The surface this nanobody covers is a patch of strands and loops on a DUF2577 domain-containing protein from Clostridium. A valine, a proline and a tyrosine offer places to pack, among lysines and polar side chains.

Target sequence: MFKDRENIAPPNFLIGKVVTLDPIKISINNGAAYFTEGQNLKVCETLKTMTGTIIVNGESQTFSIKRDLNENDEILCFPLNNKYFIAFDKI

Starting nanobody: QVQLVESGGGLVQSGDSLRLSCTASGRVYSIGLMGWYRQAPGKRRELVADIPAAGNPDYADSVKGRFTISRDNTKDTVYLQMNSLKPEDTAVYYCNAFIEPVHRHYWGKGTQVTVSS

Predicted structure:
């Protein structure tokens, strides 16, 4: 009873390492599990391309910064639900 | 030092089947993934299929339903059964092994598959 139920358990953050880039695949715990974009991995947009606006002399301008993933990059990951892992950001 | 030796490539006609095999030797560590990539002239090398030691394989969309990857962990051998071959499957096929814990890809020398119409 005390076991539960006033607190939401924190998510289990894991460090994944990039195995391939096309498709994006990561390895958890030296190959104990593999997660692949398009199968069981969702990759945050901030790992791919960041876009935004800035104001210059009162006018709005757009920018984008492309982030490149590389093999062996370390990625902060966590489960989304019983089906998907999230690749959140490089560390 | 890991060495990968492919076999089974060749020249075939559209609609034919081929079976590729690749055996890894000289490894010190467990092999996390084994798989096949292909590269046609003027194209980037692309994943065809890979398979973990335990778990489900991944396939490129262009080969789903036609190709089947399988793996014999006791022989460190991966197989690619290629059915209903098309001219667009023409490429050099490379075996790949991803080795834990060194976290590195090792590549075979490749085997040519040519599908004539």
């Amino acid at each position: 009873m005390f076991k539960d139920r006033e607190n939401i358990a924190p998510p289990n953050f894991l460090i994944g390492k990039v195995v391939t880039l096309d498709p994006i695949k990561i390895s958890i715990n030296n190959g104990a599990a593999y997660f692949t974009e398009g199968q069981n991995l969702k990759v945050c947009e901030t790992l791919k391309t960041m876009t935004g606006t800035i104001i210059v002399n009162g006018e709005s301008q757009t920018f984008s910064i492309k982030r490149d993933l590389n093999e062996n990059d370390e990625i902060l990951c966590f489960p989304l639900n019983n089906k998907y892992f999230i690749a959140f950001d490089k560390i | 030092q890991v060495q990968l030796v492919e076999s089974g490539g060749g020249l075939v006609q559209s609609g034919d089947s081929l079976r590729l095999s690749c055996t890894a030797s000289g490894r010190v560590y467990s092999i996390g993934l084994m798989g096949w990539y292909r590269q046609a002239p003027g194209k980037r090398r692309e994943l065809v299929a890979d398979i973990p030691a335990a778990g489900n394989p991944d396939y490129a969309d262009s080969v789903k339903g036609r190709f089947t990857i399988s793996r014999d962990n006791t022989k460190d051998t991966v197989y690619l059964q290629m059915n209903s071959l098309k001219p667009e499957d023409t490429a050099v096929y490379y075996c790949n092994a991803f080795i834990e814990p060194v976290h590195r890809h090792y590549w075979g020398k490749g085997t040519q598959v040519t599908v004539s119409s």

Residues are numbered sequentially along each chain, without an antibody scheme. Every structure and outcome here is a prediction, with no binding experiment behind it.

At the start, binder L33 in CDR1 lies against target K25 and Y34. In CDR2, binder D50 and D58 form salt bridges with that lysine. From CDR3, F98 and H105 rest on target V19, while E100 hydrogen-bonds to target S27 and Y34.

Does G32→D + P52→M + R104→K + H105→S weaken or strengthen the binder's grip? It strengthens the predicted grip, and all four substitutions are carried forward. The small serine at 105 gives up histidine's packing on target V19 and its hydrogen bond to that residue's backbone. Binder M52 takes over proline's contact with target Y34, which position 32 still only grazes, and position 104 has no lasting partner.

Elsewhere, the binder's framework Y37 gains packing on target P23 and a hydrogen bond to K25, and framework R45 bonds to the backbone of target D22. Binder L47 leaves target P23, and binder D58 loses its bonds to target K25 and T36. The nanobody may be settling differently, though no single substitution can take the credit.

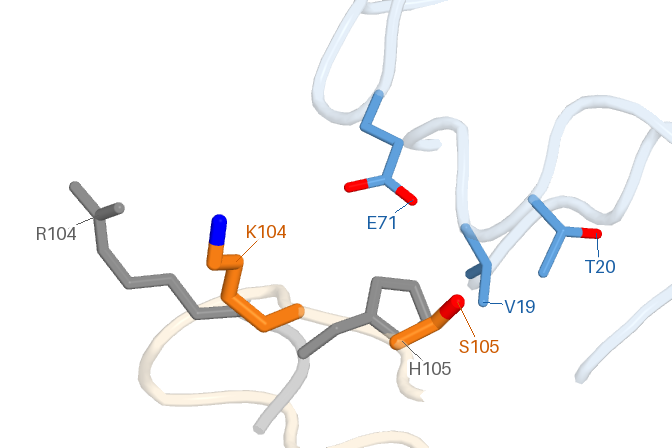
H105→S and R104→K near target V19, T20 and E71, with old side chains in gray, new ones in orange and target residues in blue. The close-ups each come from a single predicted structure, whose polar contacts are dashed; the discussion ignores those that don't recur across predictions.

Does the D50→G + Y59→L + F98→L + H103→S variant bind more tightly than the best design so far? No, it is predicted to bind far less tightly, and no reliable pose emerges. Glycine cannot supply D50's salt bridge to target K25, leucine lacks the ring that F98 lays on target V19 and Y34, and serine has less bulk than H103 to set against target K17 and N72. Any of these losses could matter.

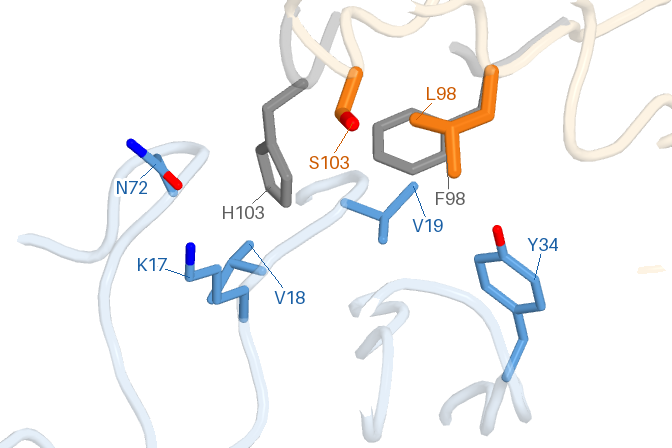
H103→S and F98→L, laid onto the earlier pose, with target K17, V19, Y34 and N72.

Would you say D58→A + V102→I + S105→H pushes affinity up or down? Down, and a long way, in the prediction. The restored histidine regains its packing and backbone hydrogen bond at target V19. Binder position 58 only brushes target Q39 before and after, and 102 stays free. However, binder D61 loses a salt bridge to target K83 and binder W107 comes off target T20, so a local gain may be costing framework contacts.

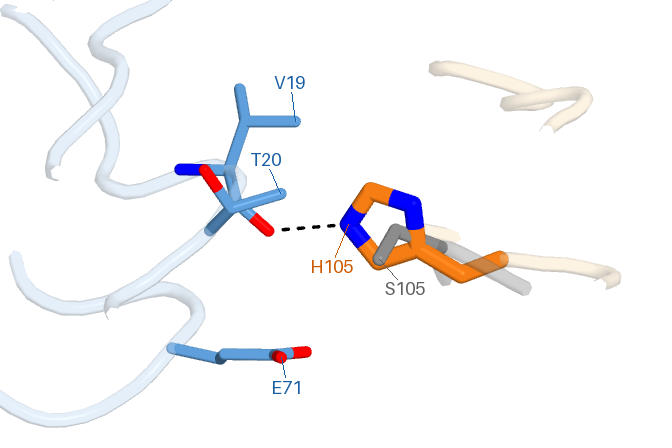
S105→H beside target V19, T20 and E71.

How does L33→Y + Y59→S + N96→Q + S105→N compare with the best design so far? It probably underperforms by a wide margin, and cannot be placed on the target with confidence. Binder N96 and S105 have only glancing contacts to lose, whereas L33 fits against target K25 and Y34, where a tyrosine might be too bulky. Binder Y59 bonds to target Q39 through its backbone, so any effect of serine there is likely indirect.

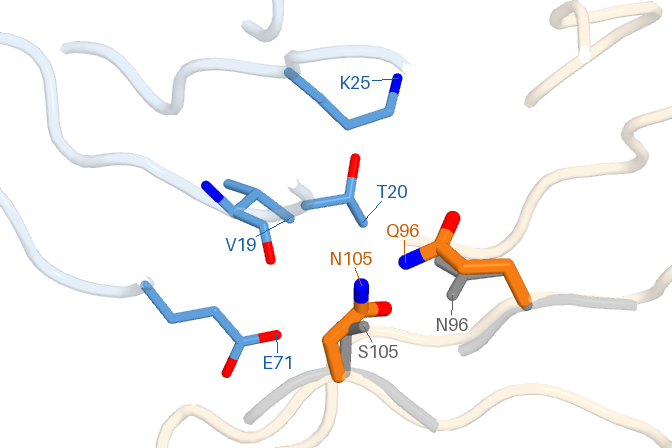
S105→N and N96→Q, overlaid on the earlier pose, with target V19, T20, K25 and E71.

Is the grip weakened or strengthened by D32→N + A54→S + S105→H? Weakened, as modelled. Binder N32 only skims target N30, G31 and Y34, position 54 stays off the target, and H105 again bonds to the backbone of target V19. Binder L47 and D58 recover their starting contacts, but Y37 lets go of target P23 and K25, and binder L33 also leaves that lysine. This partial return to the starting arrangement suggests that Y37's contacts are worth keeping.

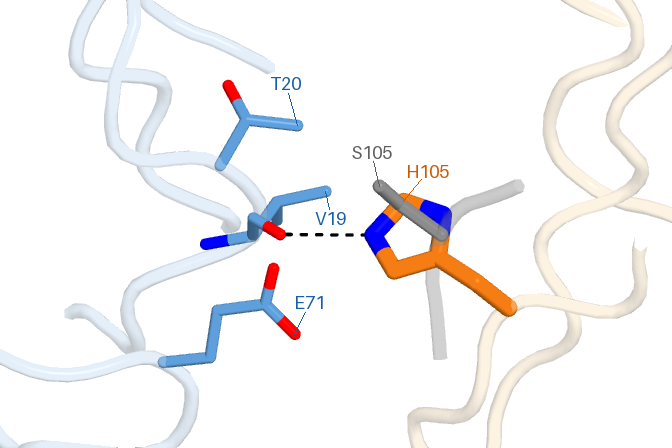
S105→H with target V19, T20 and E71 around it.

Does V28→I + D32→S + A54→S + S105→H give tighter binding than the best design so far? No, the computed binding is much weaker, with no dependable pose. Binder V28 and A54 have no steady partners to lose, D32 merely grazes target Y34, and S105 lightly meets target V19, T20 and E71. Histidine at 105 is a recurring suspect, but these contacts do not explain so large a drop.

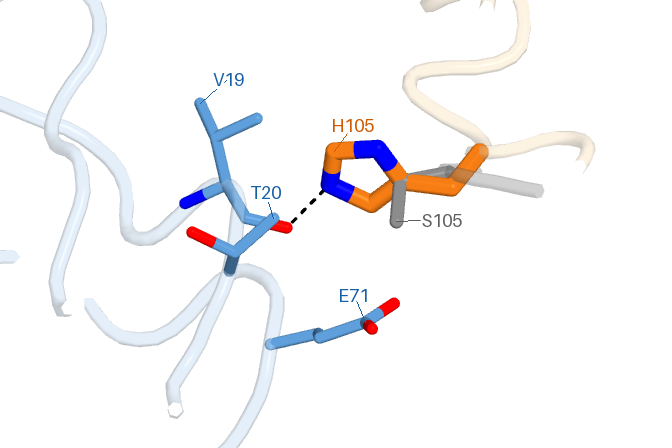
A close view of S105→H and target V19, T20 and E71.

Which way does A54→G + P57→T + V102→I push affinity? Up, by prediction, and this becomes the best design so far, with all three substitutions kept. None of these positions holds the target before or after, yet neighbouring binder D58 gains a hydrogen bond to target Q39. Adding a glycine and removing a proline both free the backbone, which may let CDR2 adjust, although I102 in CDR3 could also contribute. In this design, binder S105 hydrogen-bonds to target E71 and the backbone of V19.

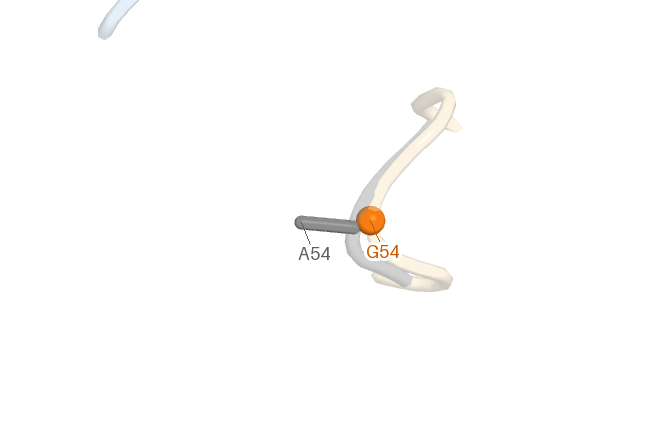
A54→G, with no target residue near enough to be drawn.

How would you rate D32→E + D58→N + N96→D + S105→N against the best design so far? It probably underperforms. The longer E32 packs against target Y34, and D96, like the asparagine, hardly meets target T20. Binder N58 keeps the hydrogen bond to target Q39 but loses the packing, while N105 trades serine's hydrogen bonds for packing on target V19 and T20. Binder Y37 and L47 also stop packing against target K25 and Q39 respectively, and binder E100 loses its bond to target S27. The new contacts apparently fail to repay these losses.

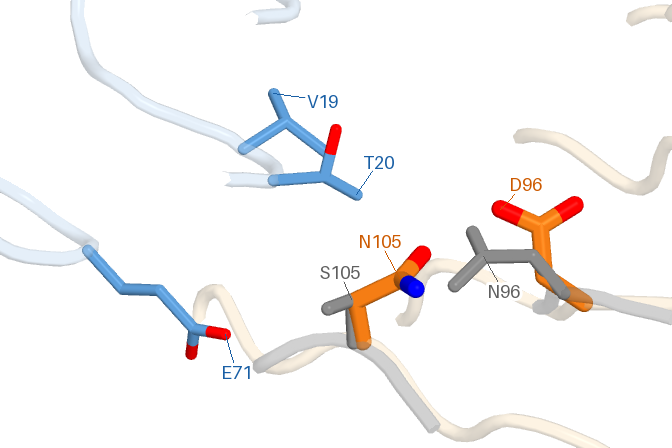
S105→N and N96→D near target V19, T20 and E71.

Will L33→F + Y59→L + N96→G + F98→Y weaken the grip or strengthen it? It is expected to weaken it greatly, and the binder finds no convincing position. Binder L33 and F98 both lean on target Y34, also reaching K25 and V19 respectively. A ring at 33 or an extra hydroxyl at 98 may crowd this patch, though the substitutions at 59 and 96 could instead unsettle the binder's own structure.

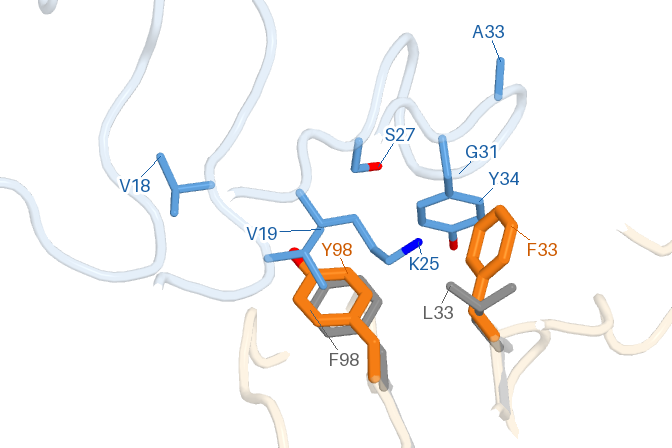
F98→Y and L33→F, placed on the earlier pose, among target residues including V19, K25 and Y34.

Does the D32→Q + D50→G + D58→L + F98→S variant hold the target more tightly than the best design so far? No, far less tightly in the model, and its pose is uncertain. Beyond the marginal position 32, it removes the charge that pairs with target K25, the side chain that hydrogen-bonds to target Q39 and the ring covering target V19 and Y34. Polar and hydrophobic anchors plausibly fail together.

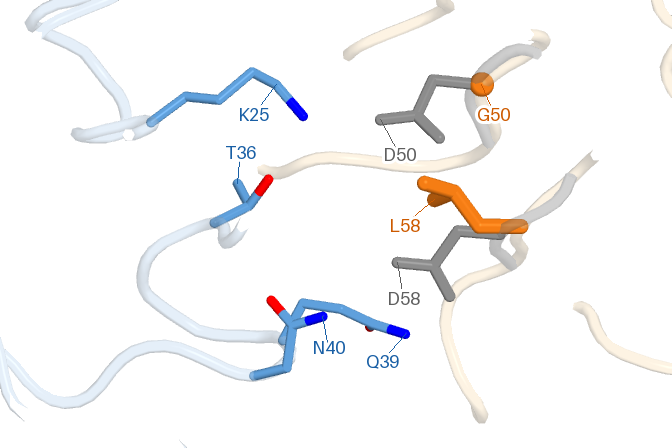
D58→L and D50→G, laid onto the earlier pose, with target K25, T36, Q39 and N40.

Do you expect L33→Y + F98→M + E100→D to move affinity up or down? Sharply down, according to the prediction, which yields no trustworthy complex. Binder E100 hydrogen-bonds to target S27, Y34 and the backbone of G31, and aspartate, with the same charge but one carbon fewer, may fall short of them. The other substitutions reshape the packing around target Y34, so the cause cannot be singled out.

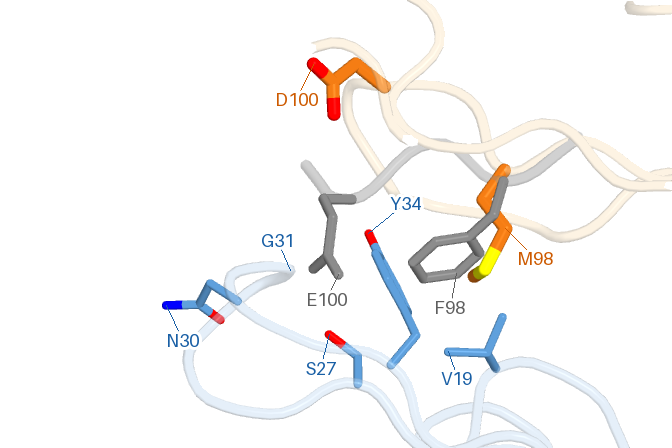
E100→D and F98→M, overlaid on the earlier pose, with target V19, S27, N30, G31 and Y34.

How does D58→G + Y59→F + F98→P + S105→D measure up to the best design so far? It probably falls far short, and its placement is unresolved. Glycine removes the side chain that holds target Q39. Proline takes the aromatic ring away from target V19 and Y34 while constraining the binder's backbone, and aspartate at 105 may be repelled by serine's partner, target E71.

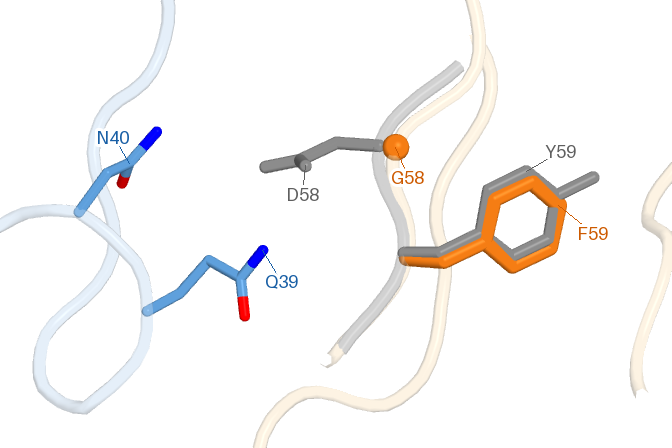
D58→G and Y59→F, placed on the earlier pose, beside target Q39 and N40.

Does L33→Y + D58→S + Y59→T + S105→T loosen or tighten the grip? It loosens the predicted grip severely, leaving no credible pose. Threonine keeps a hydroxyl at 105 but adds a methyl group close to target V19 and E71, and serine at 58 may be too short for target Q39. Tyrosine at 33 again accompanies a large loss, consistent with limited room beside target K25 and Y34.

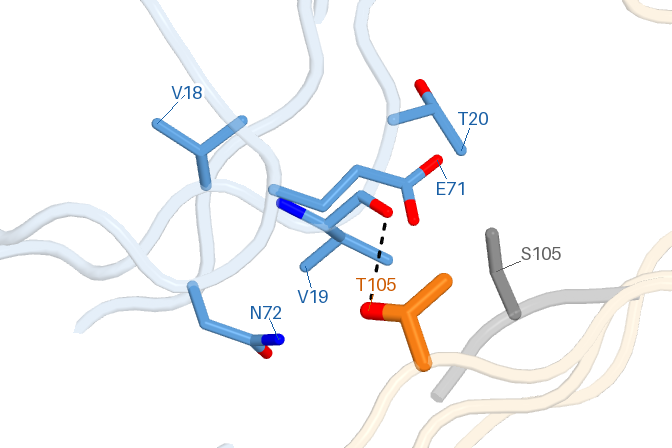
S105→T with target V18, V19, T20, E71 and N72.

Would D50→G + N96→I + F98→Y + S105→T bind more tightly than the best design so far? No, much less tightly by computation, with no clear bound arrangement. Binder N96 has little contact to lose, and the substitutions at 98 and 105 add only small groups near target V19. Deleting the carboxylate that pairs with target K25 is the most obvious chemical loss, though crowding may contribute.

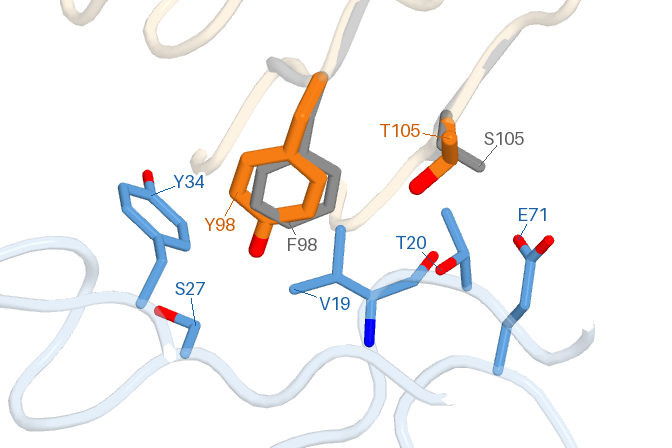
F98→Y and S105→T, laid onto the earlier pose, with target V19, T20, S27, Y34 and E71.

Does affinity rise or fall with Y29→S + A53→S + G54→S + S105→H? The predicted affinity falls steeply. The three serines, like the residues they replace, make no lasting contact. Binder H105 keeps the hydrogen bonds to target V19 and E71 and adds packing on T20 and E71, while binder Y37 stops packing against target K25. That hardly explains the size of the fall, which might instead reflect altered loop shapes.

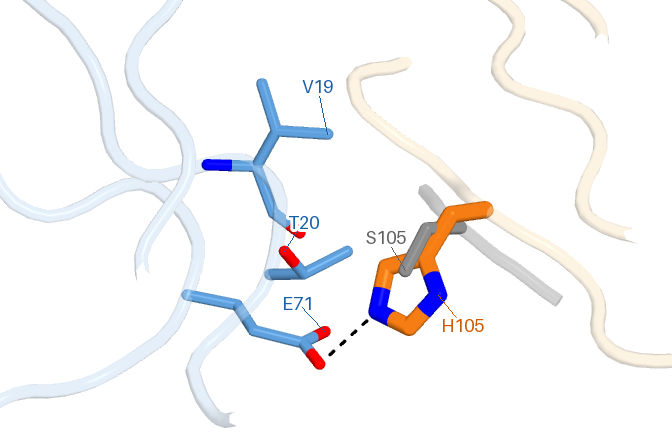
S105→H next to target V19, T20 and E71.

How does D50→A + Y59→W + S105→P fare against the best design so far? It probably does far worse, and no pose can be relied on. Alanine cannot pair with target K25, and proline has neither a hydroxyl nor a backbone NH to offer target V19 and E71. Tryptophan also adds bulk where the binder's backbone meets target Q39.

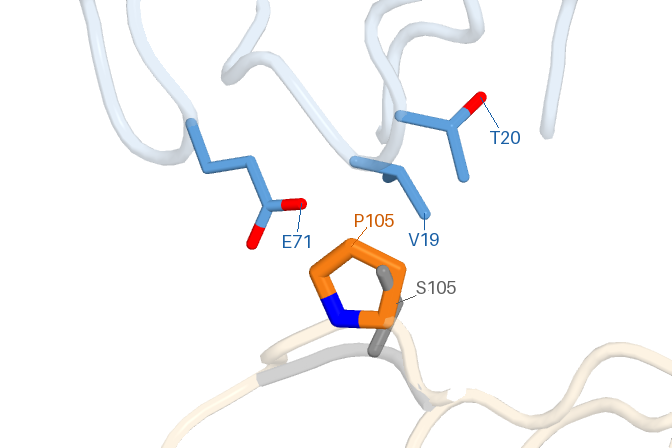
S105→P, overlaid on the earlier pose, with target V19, T20 and E71.

The best design overall therefore carries G32→D + P52→M + A54→G + P57→T + V102→I + R104→K + H105→S. It is predicted to bind far better than the start, with moderate confidence in its modelled interface.

Final nanobody: QVQLVESGGGLVQSGDSLRLSCTASGRVYSIDLMGWYRQAPGKRRELVADIMAGGNTDYADSVKGRFTISRDNTKDTVYLQMNSLKPEDTAVYYCNAFIEPIHKSYWGKGTQVTVSS

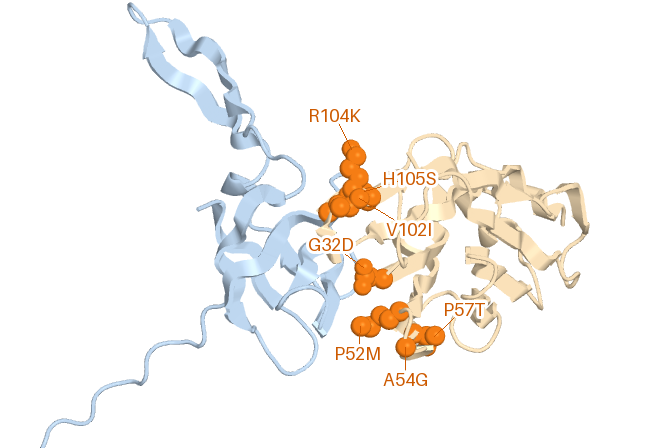
The whole final complex, with the target in pale blue, the binder in pale orange and side chains that differ from the start as orange spheres.

So what does this target want from a binder? Because substitutions always come in groups, each preference is an inference. The predictions favor leucine at binder position 33 and phenylalanine at 98 to cover target K25, Y34 and V19, aspartate at 50 to pair with target K25, and glutamate at 100 to reach target S27, G31 and Y34. They also favor binder D58 and Y59 beside target Q39, H103 against target K17 and N72, and a small serine at 105 beside target V19 and E71, perhaps helped by a more flexible CDR2.

The binder's framework shares the load in the favored design: Y37 meets target P23 and K25, W107 rests on target T20, and R44 and D61 form salt bridges with target D22 and K83 respectively. The predictions argue against aromatic bulk at binder position 33, losing the charge at 50, replacing F98 or enlarging 105, and against gaining one local contact at the expense of the wider fit.